Target, a heavy-metal-associated domain-containing protein from Gemmatimonadota: MENLTMNISGMTCGHCVSAVAQALKQLEGVQVEQVQVGTATVAYDPSRASPDQIAQAVESAGYEVRPVQLGRAPQSGAER

Starting nanobody: QVQLVESGGGLVRTGGSLRLSCAASGSDIRSFNKKWYRQAPGLQREWIATIFSNGRVKYASSVEGRFTGSRENEETVYLYLNNLEPEDTAVYYCEVSLVFSGVSYWGQGTQVTVSS

Predicted starting complex, target first:
């Protein structure tokens, strides 16, 4: 299992946290570790799921996913 | 093979309407959110709308109220351009980003020309 942390735009409340968690729980090979406003962390089996597929599940719930980049903050003004 | 194809552009008079479509092929991008951009001659490419896979649409303030996005199915989205003005003349592009792979896919664009 590998870990994935996502920055998530468009989450404004606790219902958004539940919606993201539900979308992620539907994925095979993915275990939800933490979902909070603005971020989500999962453990996943790379043979069964990919980071972009996991991001797509979050985006299908109506939110936008951004990766966390080493040595560089995510661009806060690029919400679209 | 991953491909985005825009269509529906053309020449229309001020006040006219057009429907643009973007068809995505390739299993990697088919169901992803699709973004519309446009680029007028001499200007930078401008984001105009995001059509989310759940059917939500977010618009730039410059087009809100005149343009309407919709999702036909996983692979095809539309952008309805209403009350067109000469300033809307541009090449309209569809885009999908794979956030973790760091790849963006762009169509070749469809020309919209609004005459006075």
């Amino acid at each position: 299992m590998e870990n994935l942390t996502m920055n998530i735009s468009g989450m404004t409340c606790g219902h958004c946290v539940s919606a993201v968690a539900q979308a992620l729980k539907q994925l095979e090979g993915v275990q939800v570790e933490q979902v909070q406003v603005g971020t989500a962390t999962v453990a996943y089996d790379p043979s069964r799921a990919s980071p972009d597929q996991i991001a797509q599940a979050v985006e299908s719930a109506g939110y936008e996913v951004r990766p966390v980049q080493l040595g560089r903050a995510p661009q806060s003004g690029a919400e679209r | 093979q991953v491909q985005l194809v825009e269509s529906g552009g053309g020449l229309v008079r001020t006040g006219g309407s057009l429907r643009l479509s973007c068809a995505a092929s390739g299993s990697d991008i088919r169901s992803f959110n699709k973004k519309w951009y446009r680029q007028a001659p001499g200007l930078q490419r401008e984001w105009i709308a995001t059509i989310f896979s759940n059917g939500r649409v977010k618009y730039a303030s410059s087009v809100e109220g005149r343009f309407t996005g919709s999702r036909e199915n996983e692979e095809t989205v539309y952008l309805y351009l209403n009350n067109l003005e000469p300033e809307d003349t541009a090449v309209y592009y569809c885009e999908v980003s794979l956030v973790f792979s760091g790849v963006s896919y762009w169509g070749q664009g469809t020309q919209v020309t609004v005459s006075s």

The site spanned the target's helix from P51 to A61, the segment after it, nearby L4 and M6, and R80 at the C-terminus. The nanobody's CDR1 lay against the helix, CDR2 met its end, and CDR3 set F100 among hydrophobic side chains. All structures and binding effects came from computational prediction, and none was measured. Numbering is sequential along each chain, not an antibody scheme, and residues belong to the binder unless marked as the target's. Each candidate was compared with the working design, the best so far.

## Candidate 1: S31R, V99P

S31 in CDR1 hydrogen-bonded through its backbone to target Q56. V99 in CDR3 did likewise to target D52 and lay against target R66 and P67. The predicted binding call was a gain, and this became the working design. In a shifted pose, R31 kept its bond and added packing on target Q56 and S60. P99 nestled against target A55, V65 and P67 and bonded to the target's V68 backbone. Proline may have stiffened the loop usefully, though neither mutation was isolated.

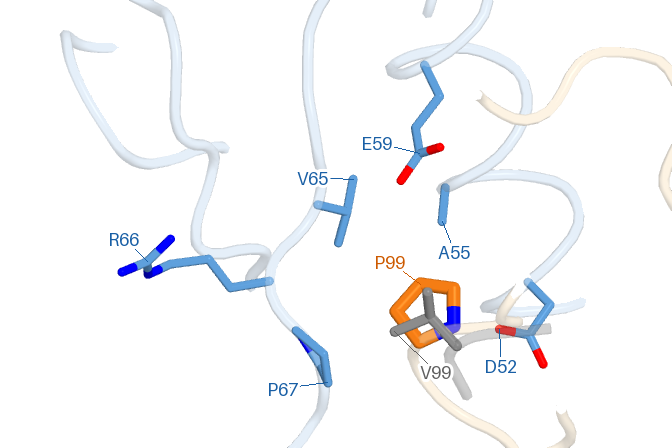
V99P near target D52, A55, V65 and P67, with the old side chain gray, the new one orange and the target blue. In every panel, a dashed line is a polar contact in that particular model; the discussion ignores those that don't recur across predictions.

## Candidate 2: F32R, S53A

F32 in CDR1 rested on target A55, Q56 and E59, while S53 in CDR2 bonded to the target's E59 backbone. Relative to the working design, predicted binding persisted about unchanged, and the pair was dropped. The pose moved, R32 formed a salt bridge with target E59, and A53 only packed there. The new charge pair may have offset lost hydrogen bonds, including N33's to target E59.

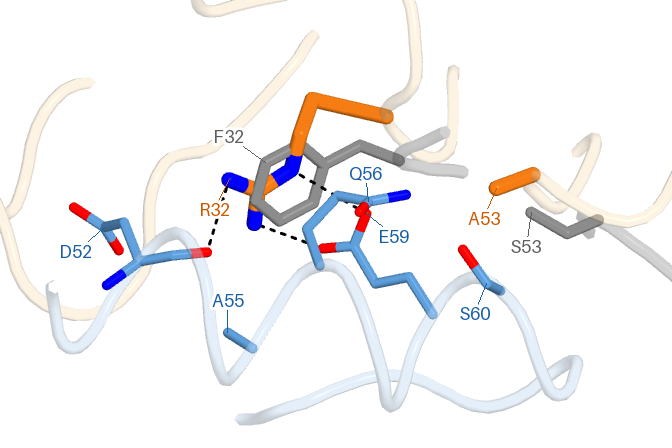
F32R and S53A near target D52, Q56 and E59.

## Candidate 3: R30H, R31S

In CDR1, R30 grazed target Q56, and R31 engaged target Q56 and S60. With these mutations, the target was expected to be held more weakly. H30 stayed peripheral, while S31 retained only packing on target Q56. S27 also lost its bond to that residue, suggesting a looser grip on the helix.

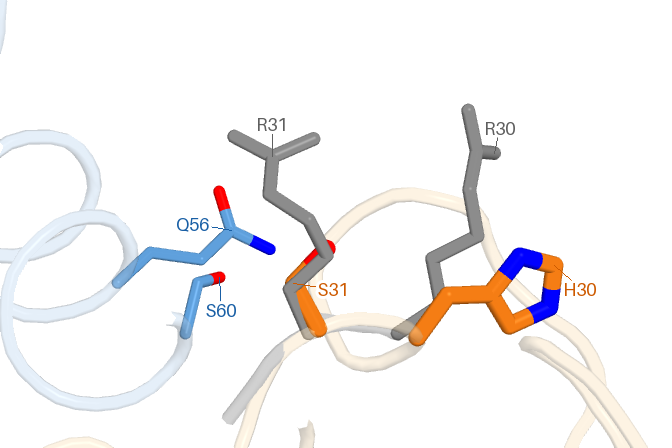
R31S and R30H near target Q56 and S60.

## Candidate 4: N33D, S101R

N33 in CDR1 hydrogen-bonded to target E59 and the target's Y63 backbone, and S101 in CDR3 to target D52. For modelled binding, the pair was strongly detrimental. No reliable pose emerged. Aspartate would face a like charge without asparagine's donor group, and arginine might not fit serine's short bonding geometry.

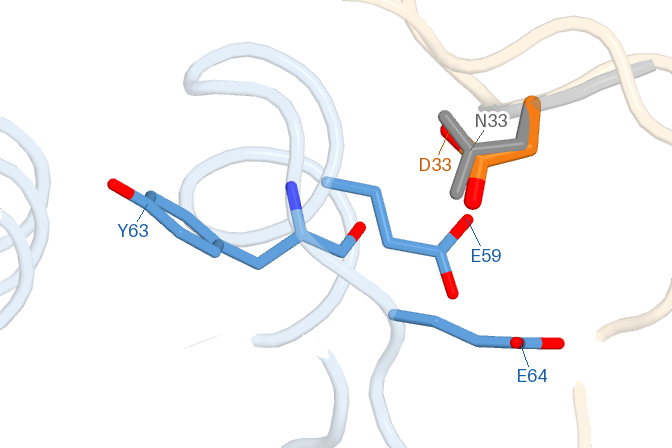
N33D overlaid on the earlier design's pose, near target E59, Y63 and E64.

## Candidate 5: R30S, P99W

R30 skimmed target Q56, whereas P99 sat against target A55, V65 and P67. The computed binding call was a loss. The complex could not be placed with confidence. Tryptophan may have been too large for proline's niche, although R30S could have contributed.

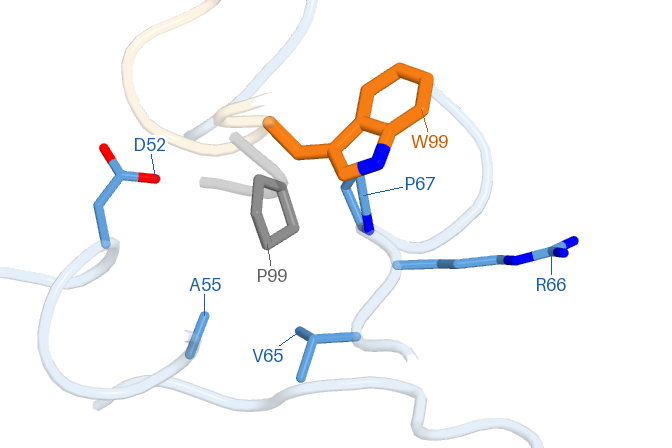
P99W near target A55, V65 and P67.

## Candidate 6: R31G, S53A

R31 contacted target Q56 and S60, and S53 contacted target E59 and S60. Predicted binding stayed about level, so the working design stood. G31 bonded to target S60 through its backbone, and A53 still packed there. Backbone bonding apparently could stand in for a long side chain at 31.

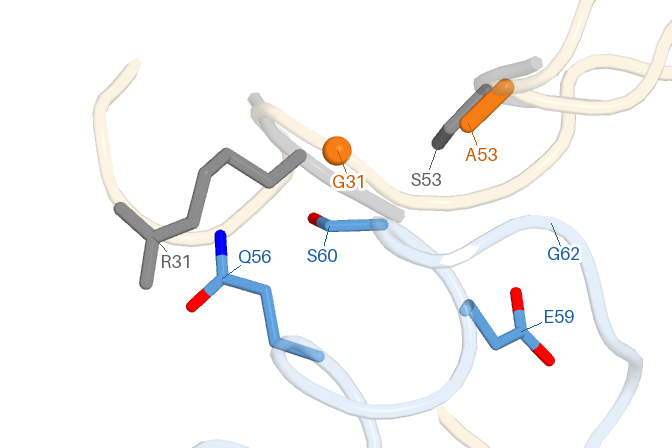
R31G and S53A near target Q56, E59 and S60.

## Candidate 7: N33D, P99W

N33 bonded to target E59 and Y63, and P99 occupied the niche by target A55 and V65. This candidate was predicted to hold the target far more weakly. It yielded no dependable pose. Each mutation had already appeared in a losing pair, consistent with charge repulsion at 33 and crowding at 99.

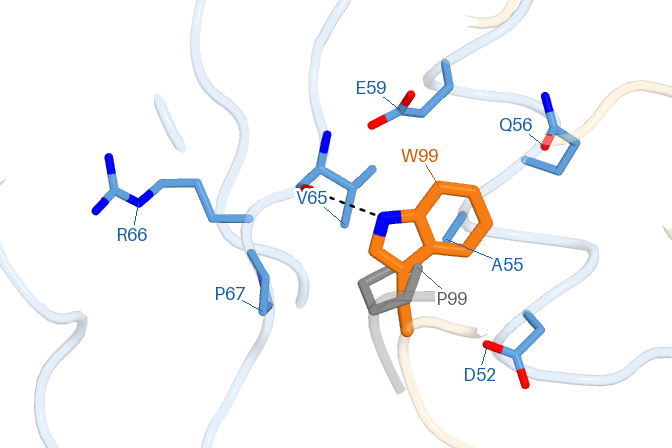
P99W near target D52, A55, V65 and P67.

## Candidate 8: T50R, K58R

In CDR2, T50 hydrogen-bonded to target E79, and K58 formed a salt bridge with it. As far as predicted binding went, the pair was beneficial, and it entered the working design. Both arginines bridged to target E64, which K35 relinquished, and R58 kept a bond to the target's R80 backbone. The added positive charge probably suited this acidic patch.

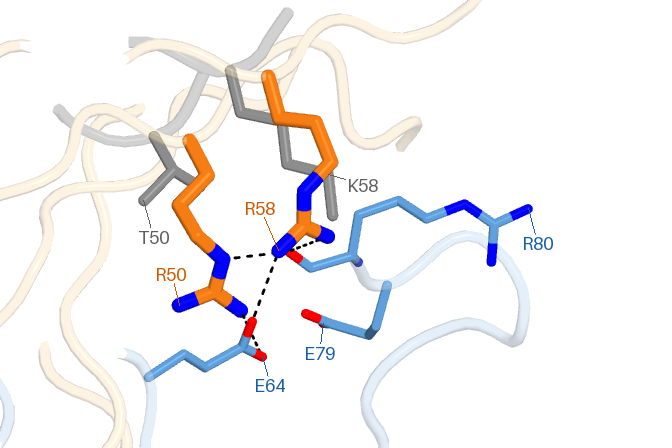
K58R and T50R near target E64, E79 and R80.

## Candidate 9: N33I, R58H

N33 bonded to target E59 and Y63, while R58 paired with target E64. The predicted call was a large loss. In an altered pose, I33 packed on target E59 and E64 but kept only its backbone bond, and H58 had no stable contact. Losing both an amide and a positive charge beside glutamates was the likely cost.

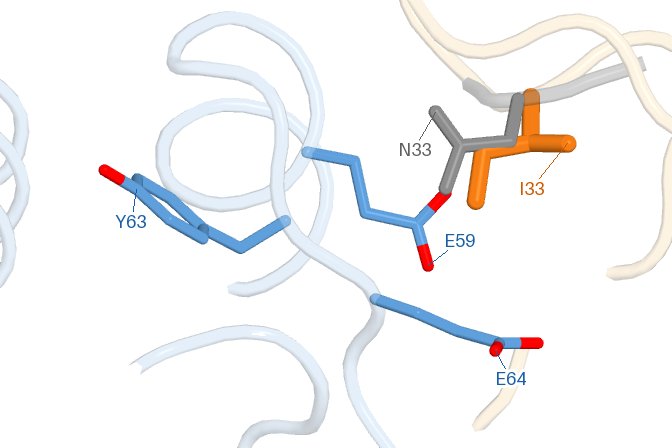
N33I near target E59, Y63 and E64.

## Candidate 10: I29Q, P99Y

I29 in CDR1 only brushed target Q56, and P99 lay on target A55, V65 and P67. Modelled binding deteriorated sharply. No convincing pose was found. An aromatic ring may again have crowded position 99, or glutamine may have disturbed CDR1.

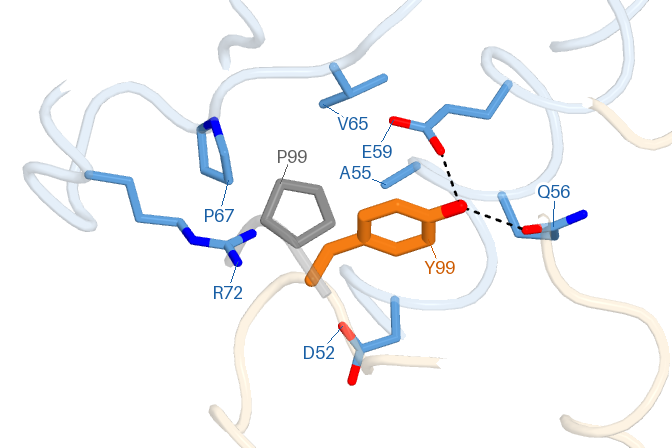
P99Y near target A55, V65 and P67.

## Candidate 11: F32R, G102L

F32 covered target A55, Q56 and E59, while G102 in CDR3 made no lasting contact. The target was expected to be held more weakly. R32 bridged to target E59 and L102 reached target P67, but the pose shifted and the backbones of S27, R30 and R31 released target Q56. That loss plausibly outweighed the additions.

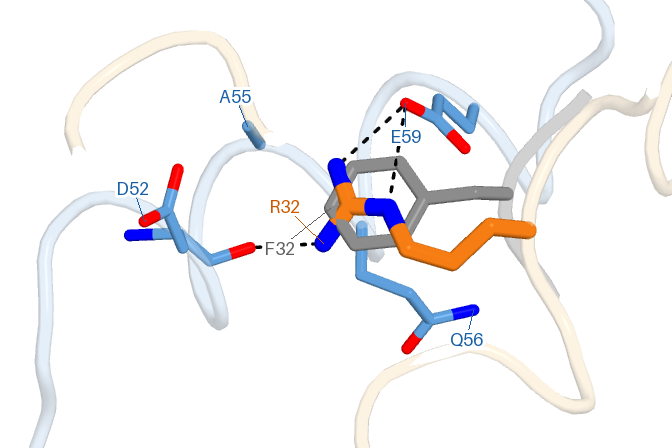
F32R near target D52, A55, Q56 and E59.

## Candidate 12: F32R, S53A

This pair returned on the newer working design, where F32 still lay on the target helix and S53 bonded to the target's E59 backbone. For predicted binding, it was now detrimental. R32 again bridged to target E59, but A53 made little contact and CDR1's backbone bonds to target Q56 disappeared. The contrast with candidate 2 suggested that this background had more to lose there.

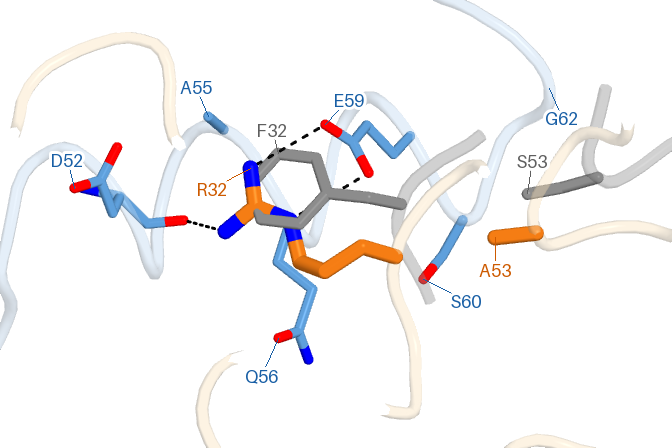
F32R and S53A near target Q56, E59 and S60.

## Candidate 13: F52T, G102L

F52 in CDR2 lightly touched target G62, Y63 and E64, and G102 had no regular partner. The computed call was a large loss. T52 met target G62 and L102 met target P67, but the binder shifted and S27 and R30 let go of target Q56. The original residues may have supported loop shape more than contact.

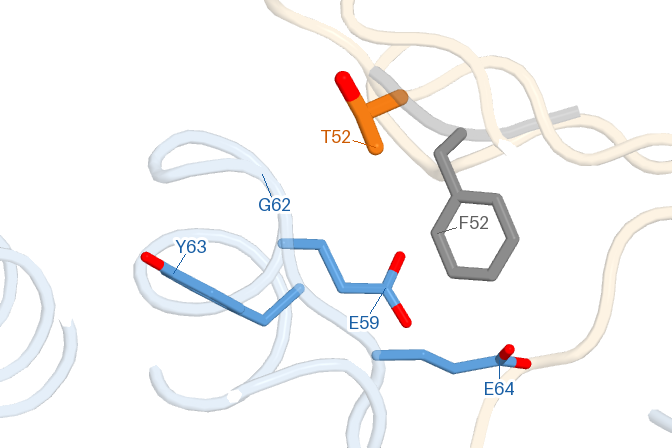
F52T near target G62, Y63 and E64.

## Candidate 14: F52G, G102W

F52 bordered target G62 to E64, and G102 lacked a steady contact. Predicted binding deteriorated greatly. G52 made no persistent contact, while W102 spread over target P67, Q69 and R72 to P74. The pose moved and the same Q56 bonds broke, so the extra surface apparently did not compensate.

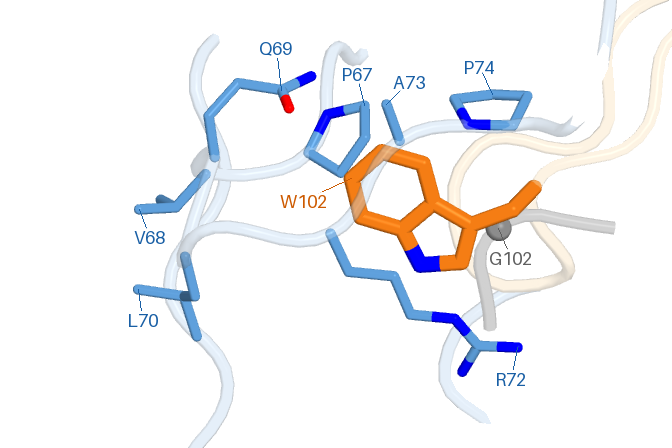
G102W near target P67, Q69, R72 and P74.

## Candidate 15: R31S, L98N

R31 engaged target Q56 and S60, and L98 in CDR3 leaned on target D52. The target was predicted to be held much more weakly. The pose was unresolved. Serine had accompanied a loss before, and replacing leucine with a polar residue may also have unsettled CDR3.

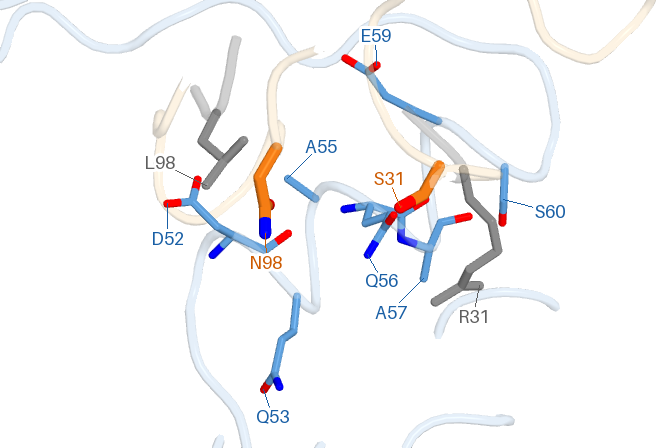
R31S and L98N overlaid on the earlier design's pose, near target D52, Q56 and S60.

## Candidate 16: R58K, S97L

R58 bridged to target E64, whereas S97 in CDR3 had no consistent contact. For modelled binding, the pair was beneficial, and it joined the working design. The restored K58 paired with target E79, L97 packed on target P67, and framework R45 and W47 gained backbone bonds to target G77. Hydrophobic contact with proline and a better-held target tail may both have helped.

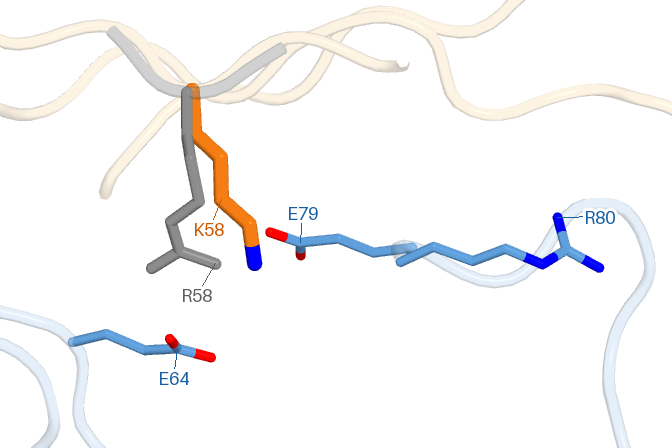
R58K near target E64, E79 and R80.

## Candidate 17: R50Y, P99K

R50 bridged target E64 and E79, and P99 packed on target A55 and V65. The predicted call was a large loss. Y50 hydrogen-bonded to target E59, and K99 formed salt bridges with target E59 and E64. However, R50's bridges, the bond to target V68 and CDR1's backbone bonds to target Q56 vanished as the pose shifted. The new charge pairs seemingly came at the expense of overall fit.

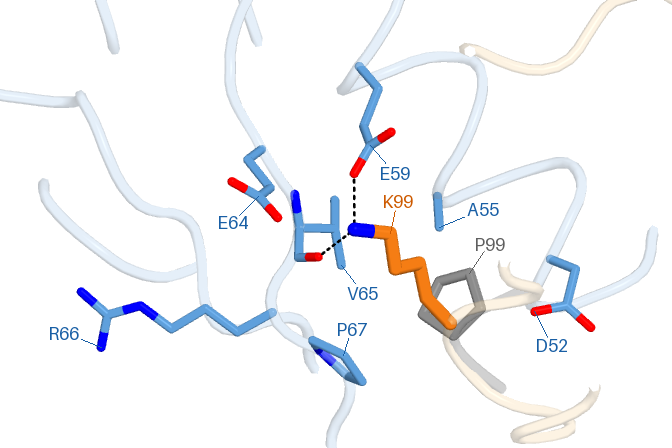
P99K near target A55, E59, E64 and V65.

## Candidate 18: R31K, F100Y

R31 held target Q56 and S60, while F100 sat among target L4, M6, P51, A55, V65 and V68. Computed binding deteriorated steeply. In a displaced pose, K31 hardly reached target Q56, and Y100 lost target A55 and V65. A hydroxyl may have suited that hydrophobic pocket poorly, though lysine's part could not be separated.

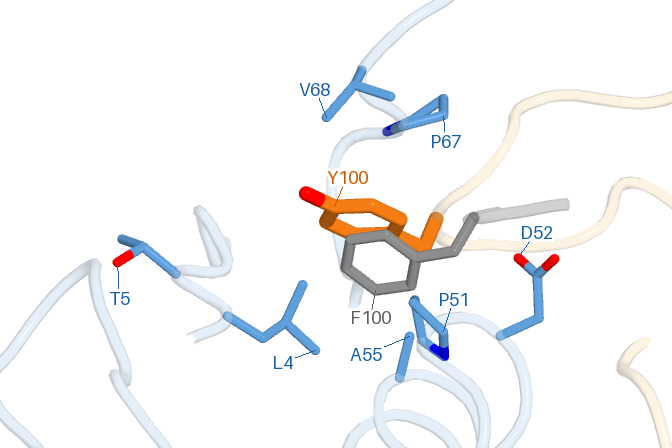
F100Y near target L4, P51, A55 and V68.

## Candidate 19: R31N, N54L

R31 bonded to target Q56 and S60, and N54 in CDR2 rested on target G62. The target was expected to be held far more weakly. N31 merely packed on target Q56, L54 added contact with target A61, and the framework bonds to target G77 were lost. Fewer hydrogen bonds probably mattered, but the local contacts did not explain that distant change.

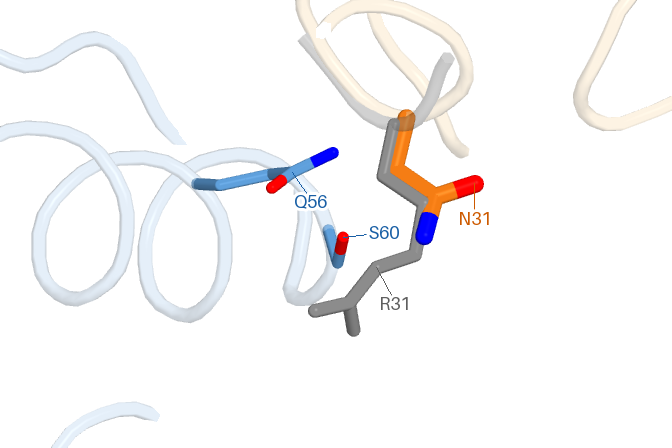
R31N near target Q56 and S60.

## The resulting design

Candidate 16 was the best overall, carrying S31R, T50R, S97L and V99P. Its modelled interface was confident, and its predicted binding was far better than the start's.

Final sequence: QVQLVESGGGLVRTGGSLRLSCAASGSDIRRFNKKWYRQAPGLQREWIARIFSNGRVKYASSVEGRFTGSRENEETVYLYLNNLEPEDTAVYYCEVLLPFSGVSYWGQGTQVTVSS

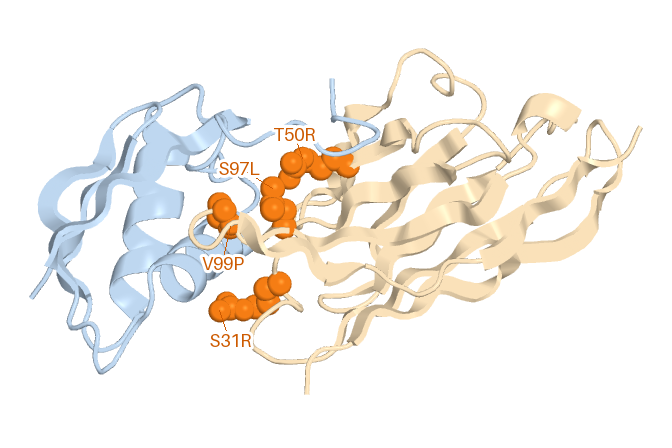
The final complex, with the target pale blue, the binder pale orange and side chains that differ from the start as orange spheres.

Because mutations came in pairs, preferences at single positions remained inferences. On the target helix, the predictions favored CDR1 backbone bonds to target Q56, arginine at 31 (with glycine tolerated), phenylalanine at 32 and a neutral hydrogen-bond donor, asparagine, at 33. For target E64 and E79, they favored positive charge: arginine at 50, and lysine or arginine at 58. In CDR3 they favored leucine at 97 against target P67, compact proline at 99, phenylalanine at 100 in the hydrophobic pocket, and serine at 101 bonding to target D52.

The predictions argued against aspartate or isoleucine at 33, large side chains at 99 or 102, added polarity at 98 or 100, and a smaller residue at 52. New salt bridges or wider packing generally did not pay when CDR1 lost its hold on target Q56.